Binding preferences of a YdhG-like domain-containing protein

The target is a YdhG-like domain-containing protein: MNQSNFQIIFNQLRTFLKKHENELIVKTDSEATYYLDSERVFQKNNKPYFFGSVSIKKNYVSYYLMPVYVFPELLDHISPELKKRMQGKSCFNFKTNDEELFEELGELTDQSFERFKKEGMI

The starting minibinder is: MTEEEKLIIQIKEVEDHLIELRRQLREAKAEKNKDYDRIEDLELNIAKSEFWLGVLKSRLEYVRANQ

Every structure and every effect on binding described here is computed, not measured.

1. Is D37L, in the binder's second helix, likely to strengthen binding? No, it probably weakens it greatly. The binder's Asp37 rests against target Lys57 and hydrogen-bonds to the backbone of Lys58. Leucine offers neither that bond nor a negative charge, which may be the trouble, but the variant cannot be placed reliably on the target.

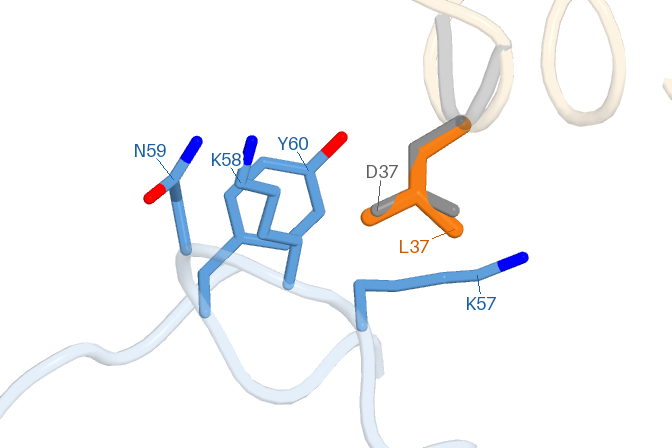
D37L laid onto the earlier design's pose, with the old side chain gray, the new one orange and target Lys57, Lys58, Asn59 and Tyr60 blue. Here and below, any dashes link polar atoms that lie close in one sampled model; the description keeps to bonds found in a majority of the models.

2. Does the F51Y variant represent an improvement in binding? No, it is predicted to be a large regression. Farther along the same helix, Phe51 nestles among target Phe42, Asn45, Lys47 and Tyr49. Tyrosine adds only a hydroxyl, which may be hard to accommodate there, although the variant's position is too uncertain to tell.

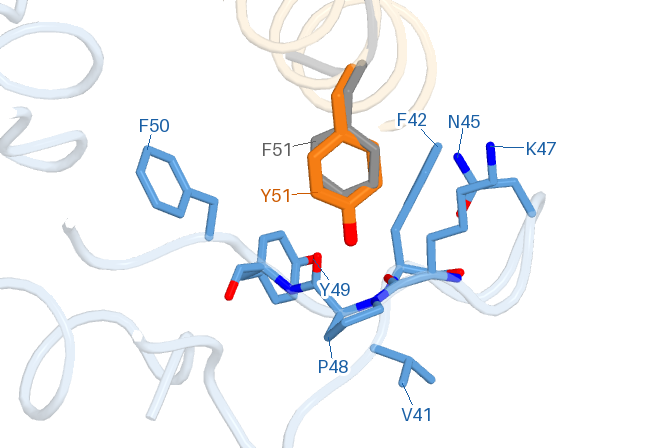
F51Y laid onto the earlier design's pose, near target Phe42, Asn45, Lys47 and Tyr49.

3. What is the predicted effect of N45R on binding? Negative. The binder's Asn45, also in the second helix, only grazes target Tyr64 and Ser90. Arginine reaches Tyr64, Gln87 and Cys91, hydrogen-bonding to the tyrosine and the glutamine's backbone. These added contacts do not explain the decline; perhaps confining a flexible, positive side chain costs more than they return.

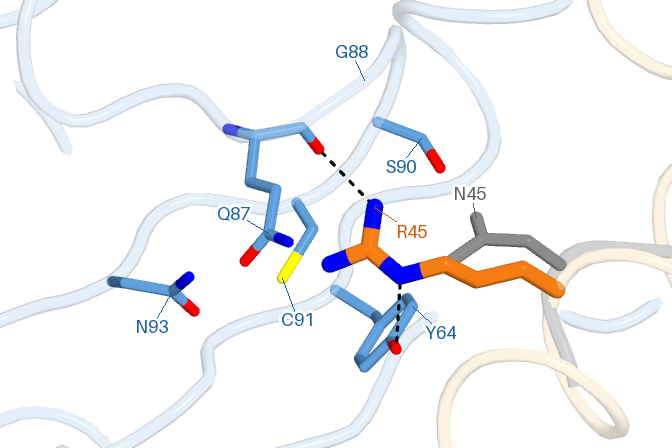
N45R with target Tyr64, Gln87, Ser90 and Cys91.

4. How, does D37M change binding? It is expected to erode it severely. Methionine is more flexible than leucine but equally unable to reproduce the aspartate's hydrogen bond to target Lys58. Again no dependable model of the complex emerges, so the cause remains an inference.

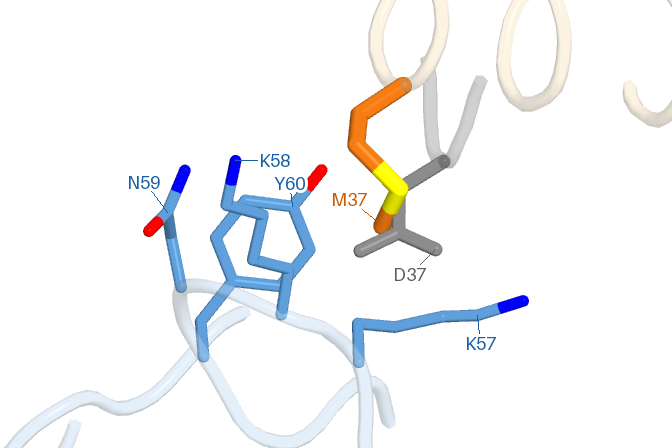
D37M with target Lys57, Lys58, Asn59 and Tyr60.

5. Imagine a binder that differs from the starting design only by N45W: how would its affinity compare? Its predicted affinity is much higher. Where asparagine hardly meets the target, the broad indole ring lies against Tyr64, Gln87, Gly88 and Cys91. The binder's His17 and Trp52 also gain contact with target Tyr69. Reaching across to the loop at Gly88 plausibly helps seat the helix. This becomes the best design so far, and Trp45 is carried forward.

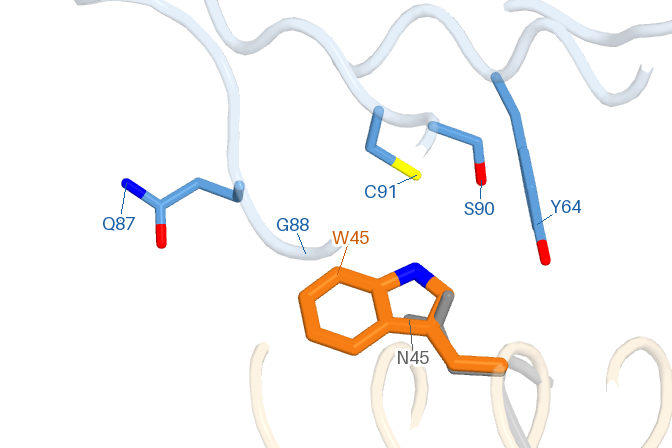
N45W with target Tyr64, Gln87, Gly88 and Cys91.

6. Does K48M improve binding? No, it is predicted to make binding worse. One turn beyond Trp45, the binder's Lys48 lays its hydrocarbon stem along target Phe50, Tyr64 and Met66 and hydrogen-bonds to Tyr35. Methionine keeps only Phe50 and Met66, suggesting that the amino tip matters. Elsewhere, binder Phe51 picks up target Pro48, while binder His17 and Ser49 lose their packing against Tyr69.

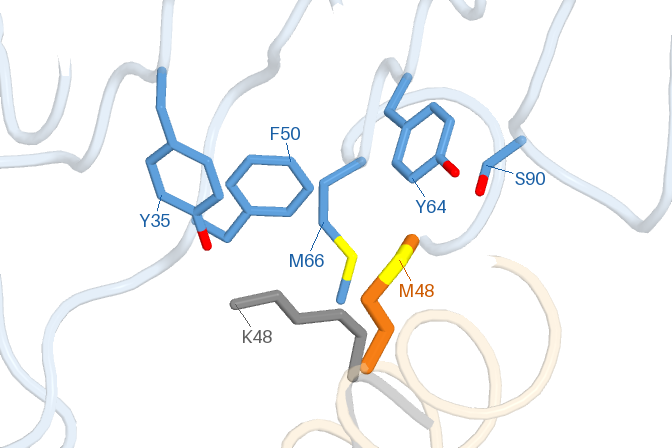
K48M with target Tyr35, Phe50, Tyr64 and Met66.

7. Is W45Y likely to strengthen binding? No, it probably weakens it a great deal. Tyrosine preserves the tryptophan's contacts with target Tyr64, Gln87 and Cys91 but misses Gly88. An aromatic ring alone therefore seems insufficient. Glycine leaves its backbone open to close approach, and that may be the valuable spot.

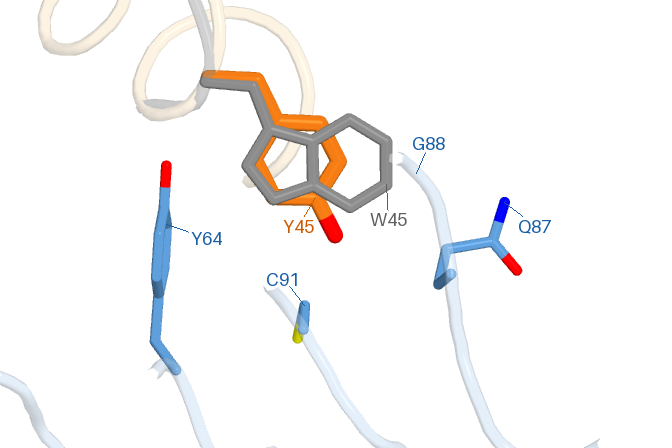
W45Y with target Tyr64, Gln87, Gly88 and Cys91.

8. Does the R59W variant represent an improvement? No, the prediction is a regression. Late in the second helix, Arg59 merely brushes target Met121, and tryptophan does no more. The contacts leave this result unexplained.

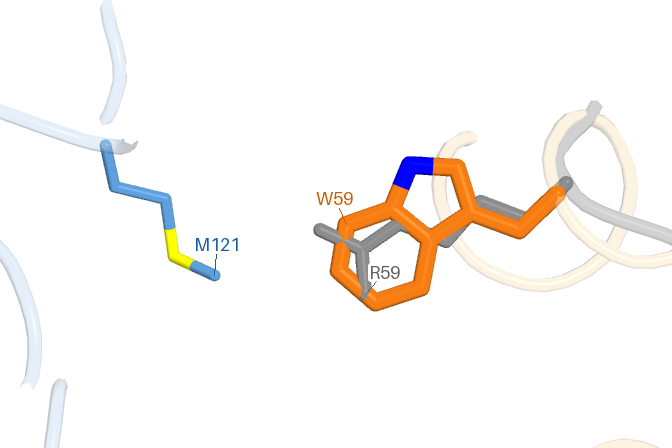
R59W with target Met121.

9. What is the computed effect of W45E on binding? Neutral. Glutamate gives up target Tyr64, Gln87 and Cys91, but still touches Gly88 and adds a hydrogen bond to the backbone of Lys89. Binder Glu40 gains packing against target Lys57, while His17 and Trp52 lose theirs against target Tyr69. A polar hold on the Gly88 loop can apparently substitute for a broad ring. With no clear gain, Trp45 stays.

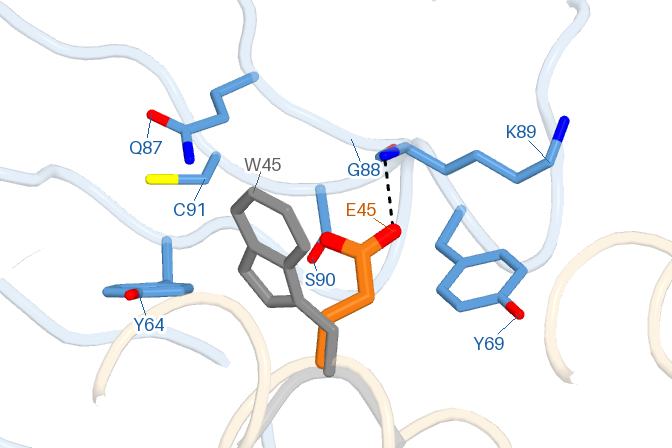
W45E with target Tyr64, Gln87, Gly88, Lys89 and Cys91.

10. Briefly, how does D37W change binding? It sharply erodes predicted binding. Tryptophan leans on target Lys57 and Lys58 but loses the backbone hydrogen bond. Along the binder's helix, Glu40 loses its salt bridge to target Lys57, Asp41 its hydrogen bond to Tyr60, and Leu44 its contact with Tyr64. Binder Gln10 and Trp52 newly reach the target's Val70 backbone and Met66, respectively, suggesting that the bulky ring shifts the whole binder.

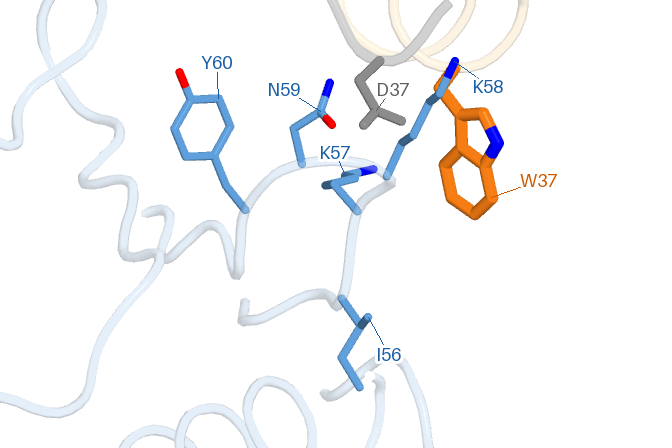
D37W with target Lys57, Lys58, Asn59 and Tyr60.

11. Suppose the only change to the best design so far is D37E: how would affinity compare? It is expected to be much lower. Glutamate retains both the charge and the bond to the backbone of target Lys58. Yet binder Glu40 and Asp41 again lose their respective links to target Lys57 and Tyr60, and Trp45 trades target Gln87 for Met66 and Ser90. One extra methylene seems enough to displace the neighbouring polar contacts.

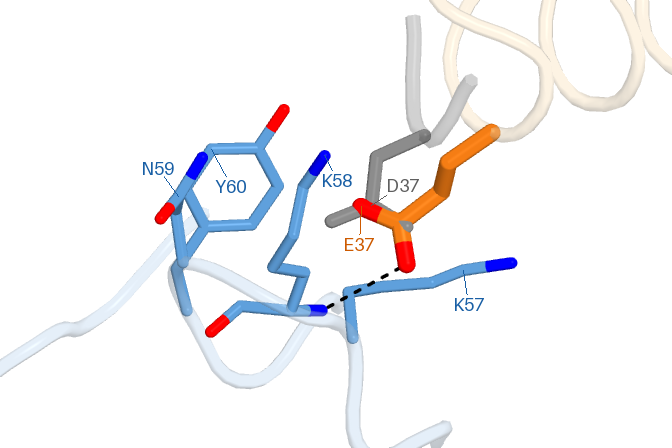
D37E with target Lys57, Lys58, Asn59 and Tyr60.

12. Does D41N improve binding? No, modelled binding gets worse. The binder's Asp41 forms a salt bridge with target Lys57 and a hydrogen bond with Tyr60. Neutral asparagine bonds instead to target Ser62, Tyr64 and Gln87, while binder Asp37 adds a bond to Asn59. The new hydrogen bonds apparently cannot replace the original charged pairing.

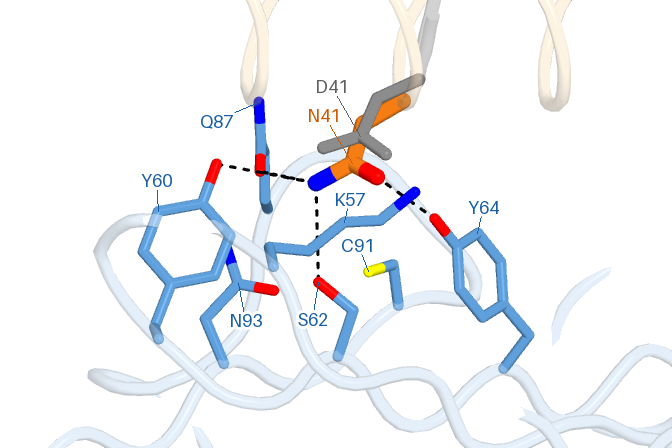
D41N with target Lys57, Tyr60, Ser62, Tyr64 and Gln87.

13. Is K48Q likely to strengthen binding? No, it probably weakens it. Like methionine, glutamine stays against target Phe50 and Met66 but loses Tyr64 and the hydrogen bond to Tyr35. A new bond from binder Trp45 to target Tyr64 does not make up the difference. Polarity alone seems inadequate here without lysine's reach or charge.

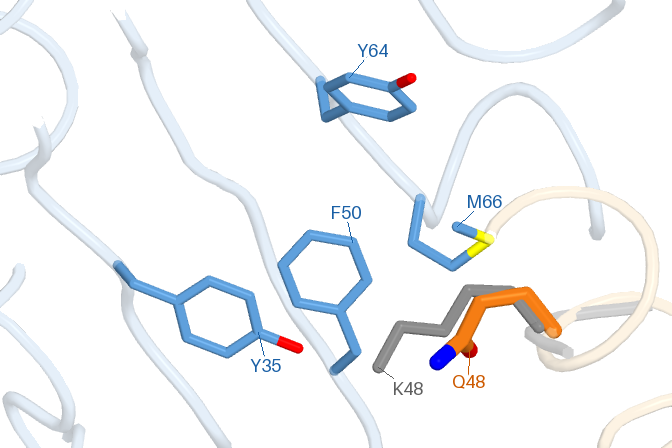
K48Q with target Tyr35, Phe50, Tyr64 and Met66.

14. Is the W45S variant an improvement? No, it is computed to be a major regression. Serine only skims target Tyr64 and leaves Gln87, Gly88 and Cys91 untouched. It is presumably too short to engage the loop as either tryptophan or glutamate does.

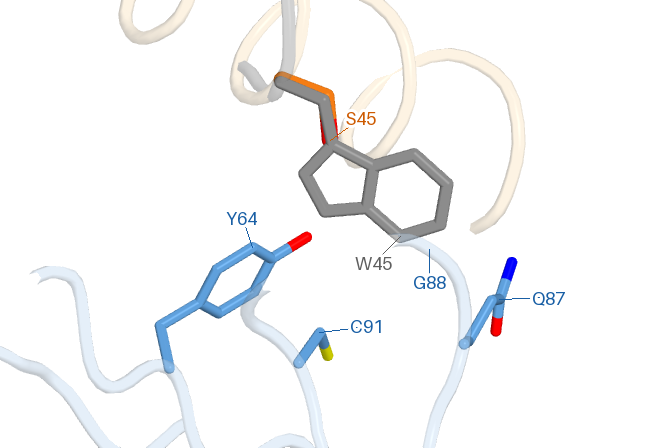
W45S with target Tyr64, Gln87, Gly88 and Cys91.

15. What verdict describes the predicted effect of D41H on binding? Negative. Histidine abandons the aspartate's partners, target Lys57 and Tyr60, for Gln87 and Cys91. Binder Trp45 loses those same residues along with Gly88, meeting target Met66 and Ser90 instead. The mutation thus removes a salt bridge and may also crowd a useful neighbour.

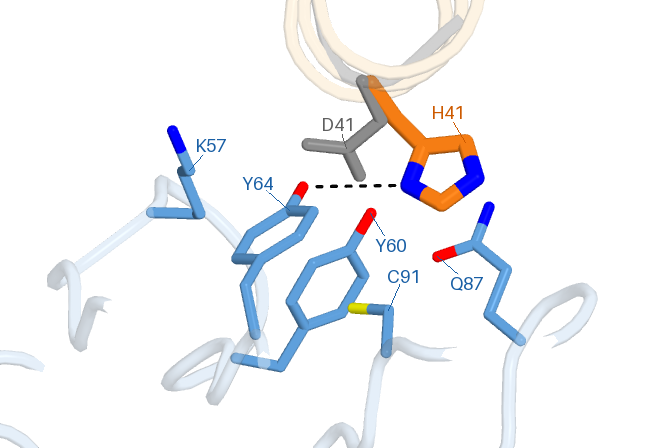
D41H with target Lys57, Tyr60, Gln87 and Cys91.

16. In short, what does F51V do to binding? It is predicted to erode it badly. In the best design so far, Phe51 fits against target Phe42, Lys47 and Tyr49, whereas valine reaches only Lys47. Losing the aromatic partners is the likely cost. Binder Asp41 also exchanges its bond to target Tyr60 for contact with Tyr64, though binder His17 gains a hydrogen bond to Tyr69.

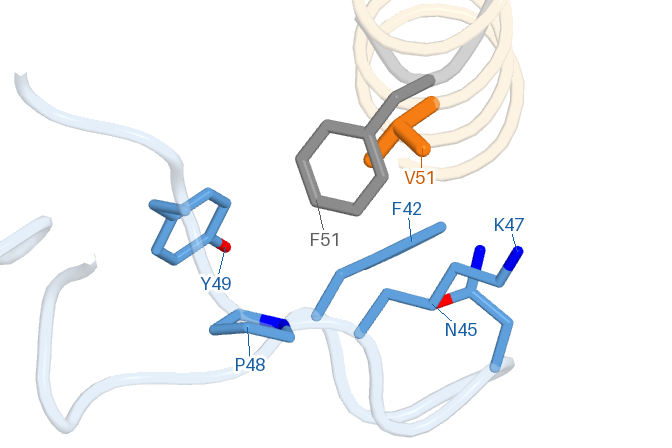
F51V with target Phe42, Lys47 and Tyr49.

17. Picture the best design so far with L44F as its only change: how would affinity compare? The modelled affinity is lower. Midway along the second helix, Leu44 touches target Tyr64, and phenylalanine extends to Tyr35 and Phe50 as well. However, binder Trp45 slips from target Gln87 and Gly88 toward Met66 and Ser90, and binder Ser49 loses its packing against Tyr69. The larger ring seems to win contacts at its neighbours' expense.

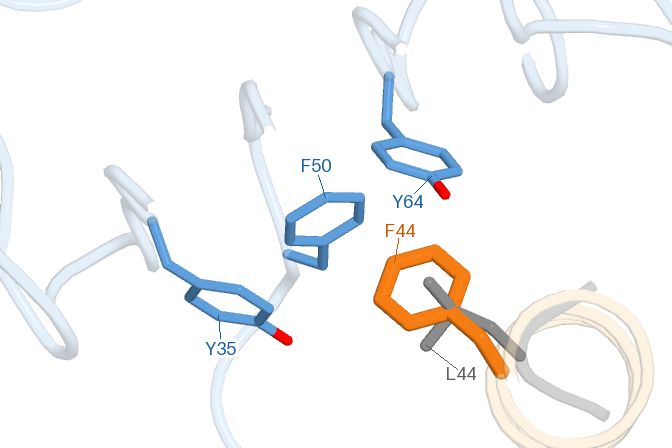
L44F with target Tyr35, Phe50 and Tyr64.

18. Does S49A improve binding? Yes, it is predicted to. The binder's Ser49 both touches target Tyr69 and hydrogen-bonds to it. Alanine keeps the contact, while His17, from the binder's first helix, now bonds to that tyrosine. Alanine also favors helices, so the mutation may steady the binder without leaving Tyr69 short of a polar partner. Ala49 joins Trp45 in the best design so far.

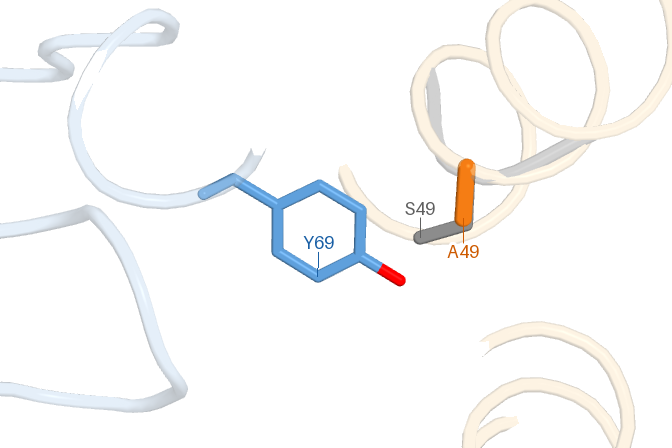
S49A with target Tyr69.

19. With Ala49 in place, is D37E likely to strengthen binding? No, it probably weakens it. Asp37 here bonds to the backbone of target Lys58 and Asn59, and glutamate keeps only the bond to Lys58. Once more, binder Glu40 loses its salt bridge to target Lys57 and Asp41 its bond to Tyr60, while Trp45 comes away from target Gly88. Side-chain length again looks responsible.

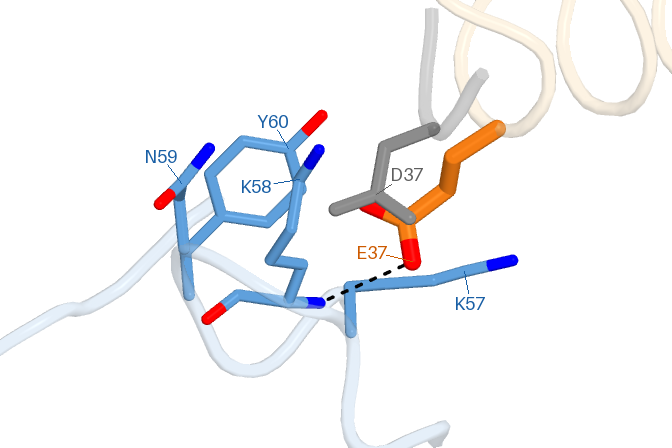
D37E with target Lys57, Lys58, Asn59 and Tyr60.

The best design overall carries N45W+S49A and is predicted to bind far better than the start, with a confidently modelled interface: MTEEEKLIIQIKEVEDHLIELRRQLREAKAEKNKDYDRIEDLELWIAKAEFWLGVLKSRLEYVRANQ

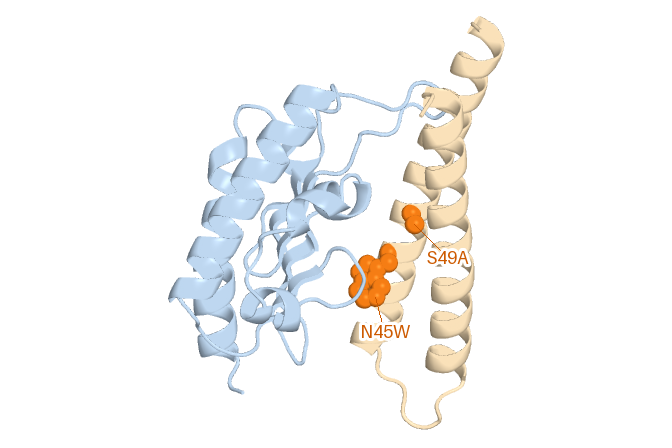
The final complex, with the target pale blue, the binder pale orange and the N45W+S49A side chains as orange spheres.

What, then, does this target want from a binder? The predictions favor a helix that presents acidic residues to the target loop from Lys57 to Tyr60. The binder's short Asp37 bonds to the loop's backbone, while Glu40 and Asp41 pair with Lys57. In the middle of the helix, they favor a side chain at position 45 that reaches target Gly88, either tryptophan with its broad ring or glutamate with a nearby backbone bond. Around it belong a modest leucine at 44, a lysine at 48 that reaches target Tyr35, and an alanine at 49 that shares target Tyr69 with binder His17 and Trp52. Farther along, position 51 does best with a plain phenyl ring against target Phe42 and Tyr49.

The predictions argue against longer or hydrophobic residues at binder position 37, loss of charge at 41 or 48, and extra bulk at 44. They also disfavor residues at 45 that miss the target's glycine, tyrosine or valine at 51, and tryptophan at the peripheral position 59. Across these variants, added contacts tend not to raise predicted affinity when they displace the ones that neighbouring side chains already make.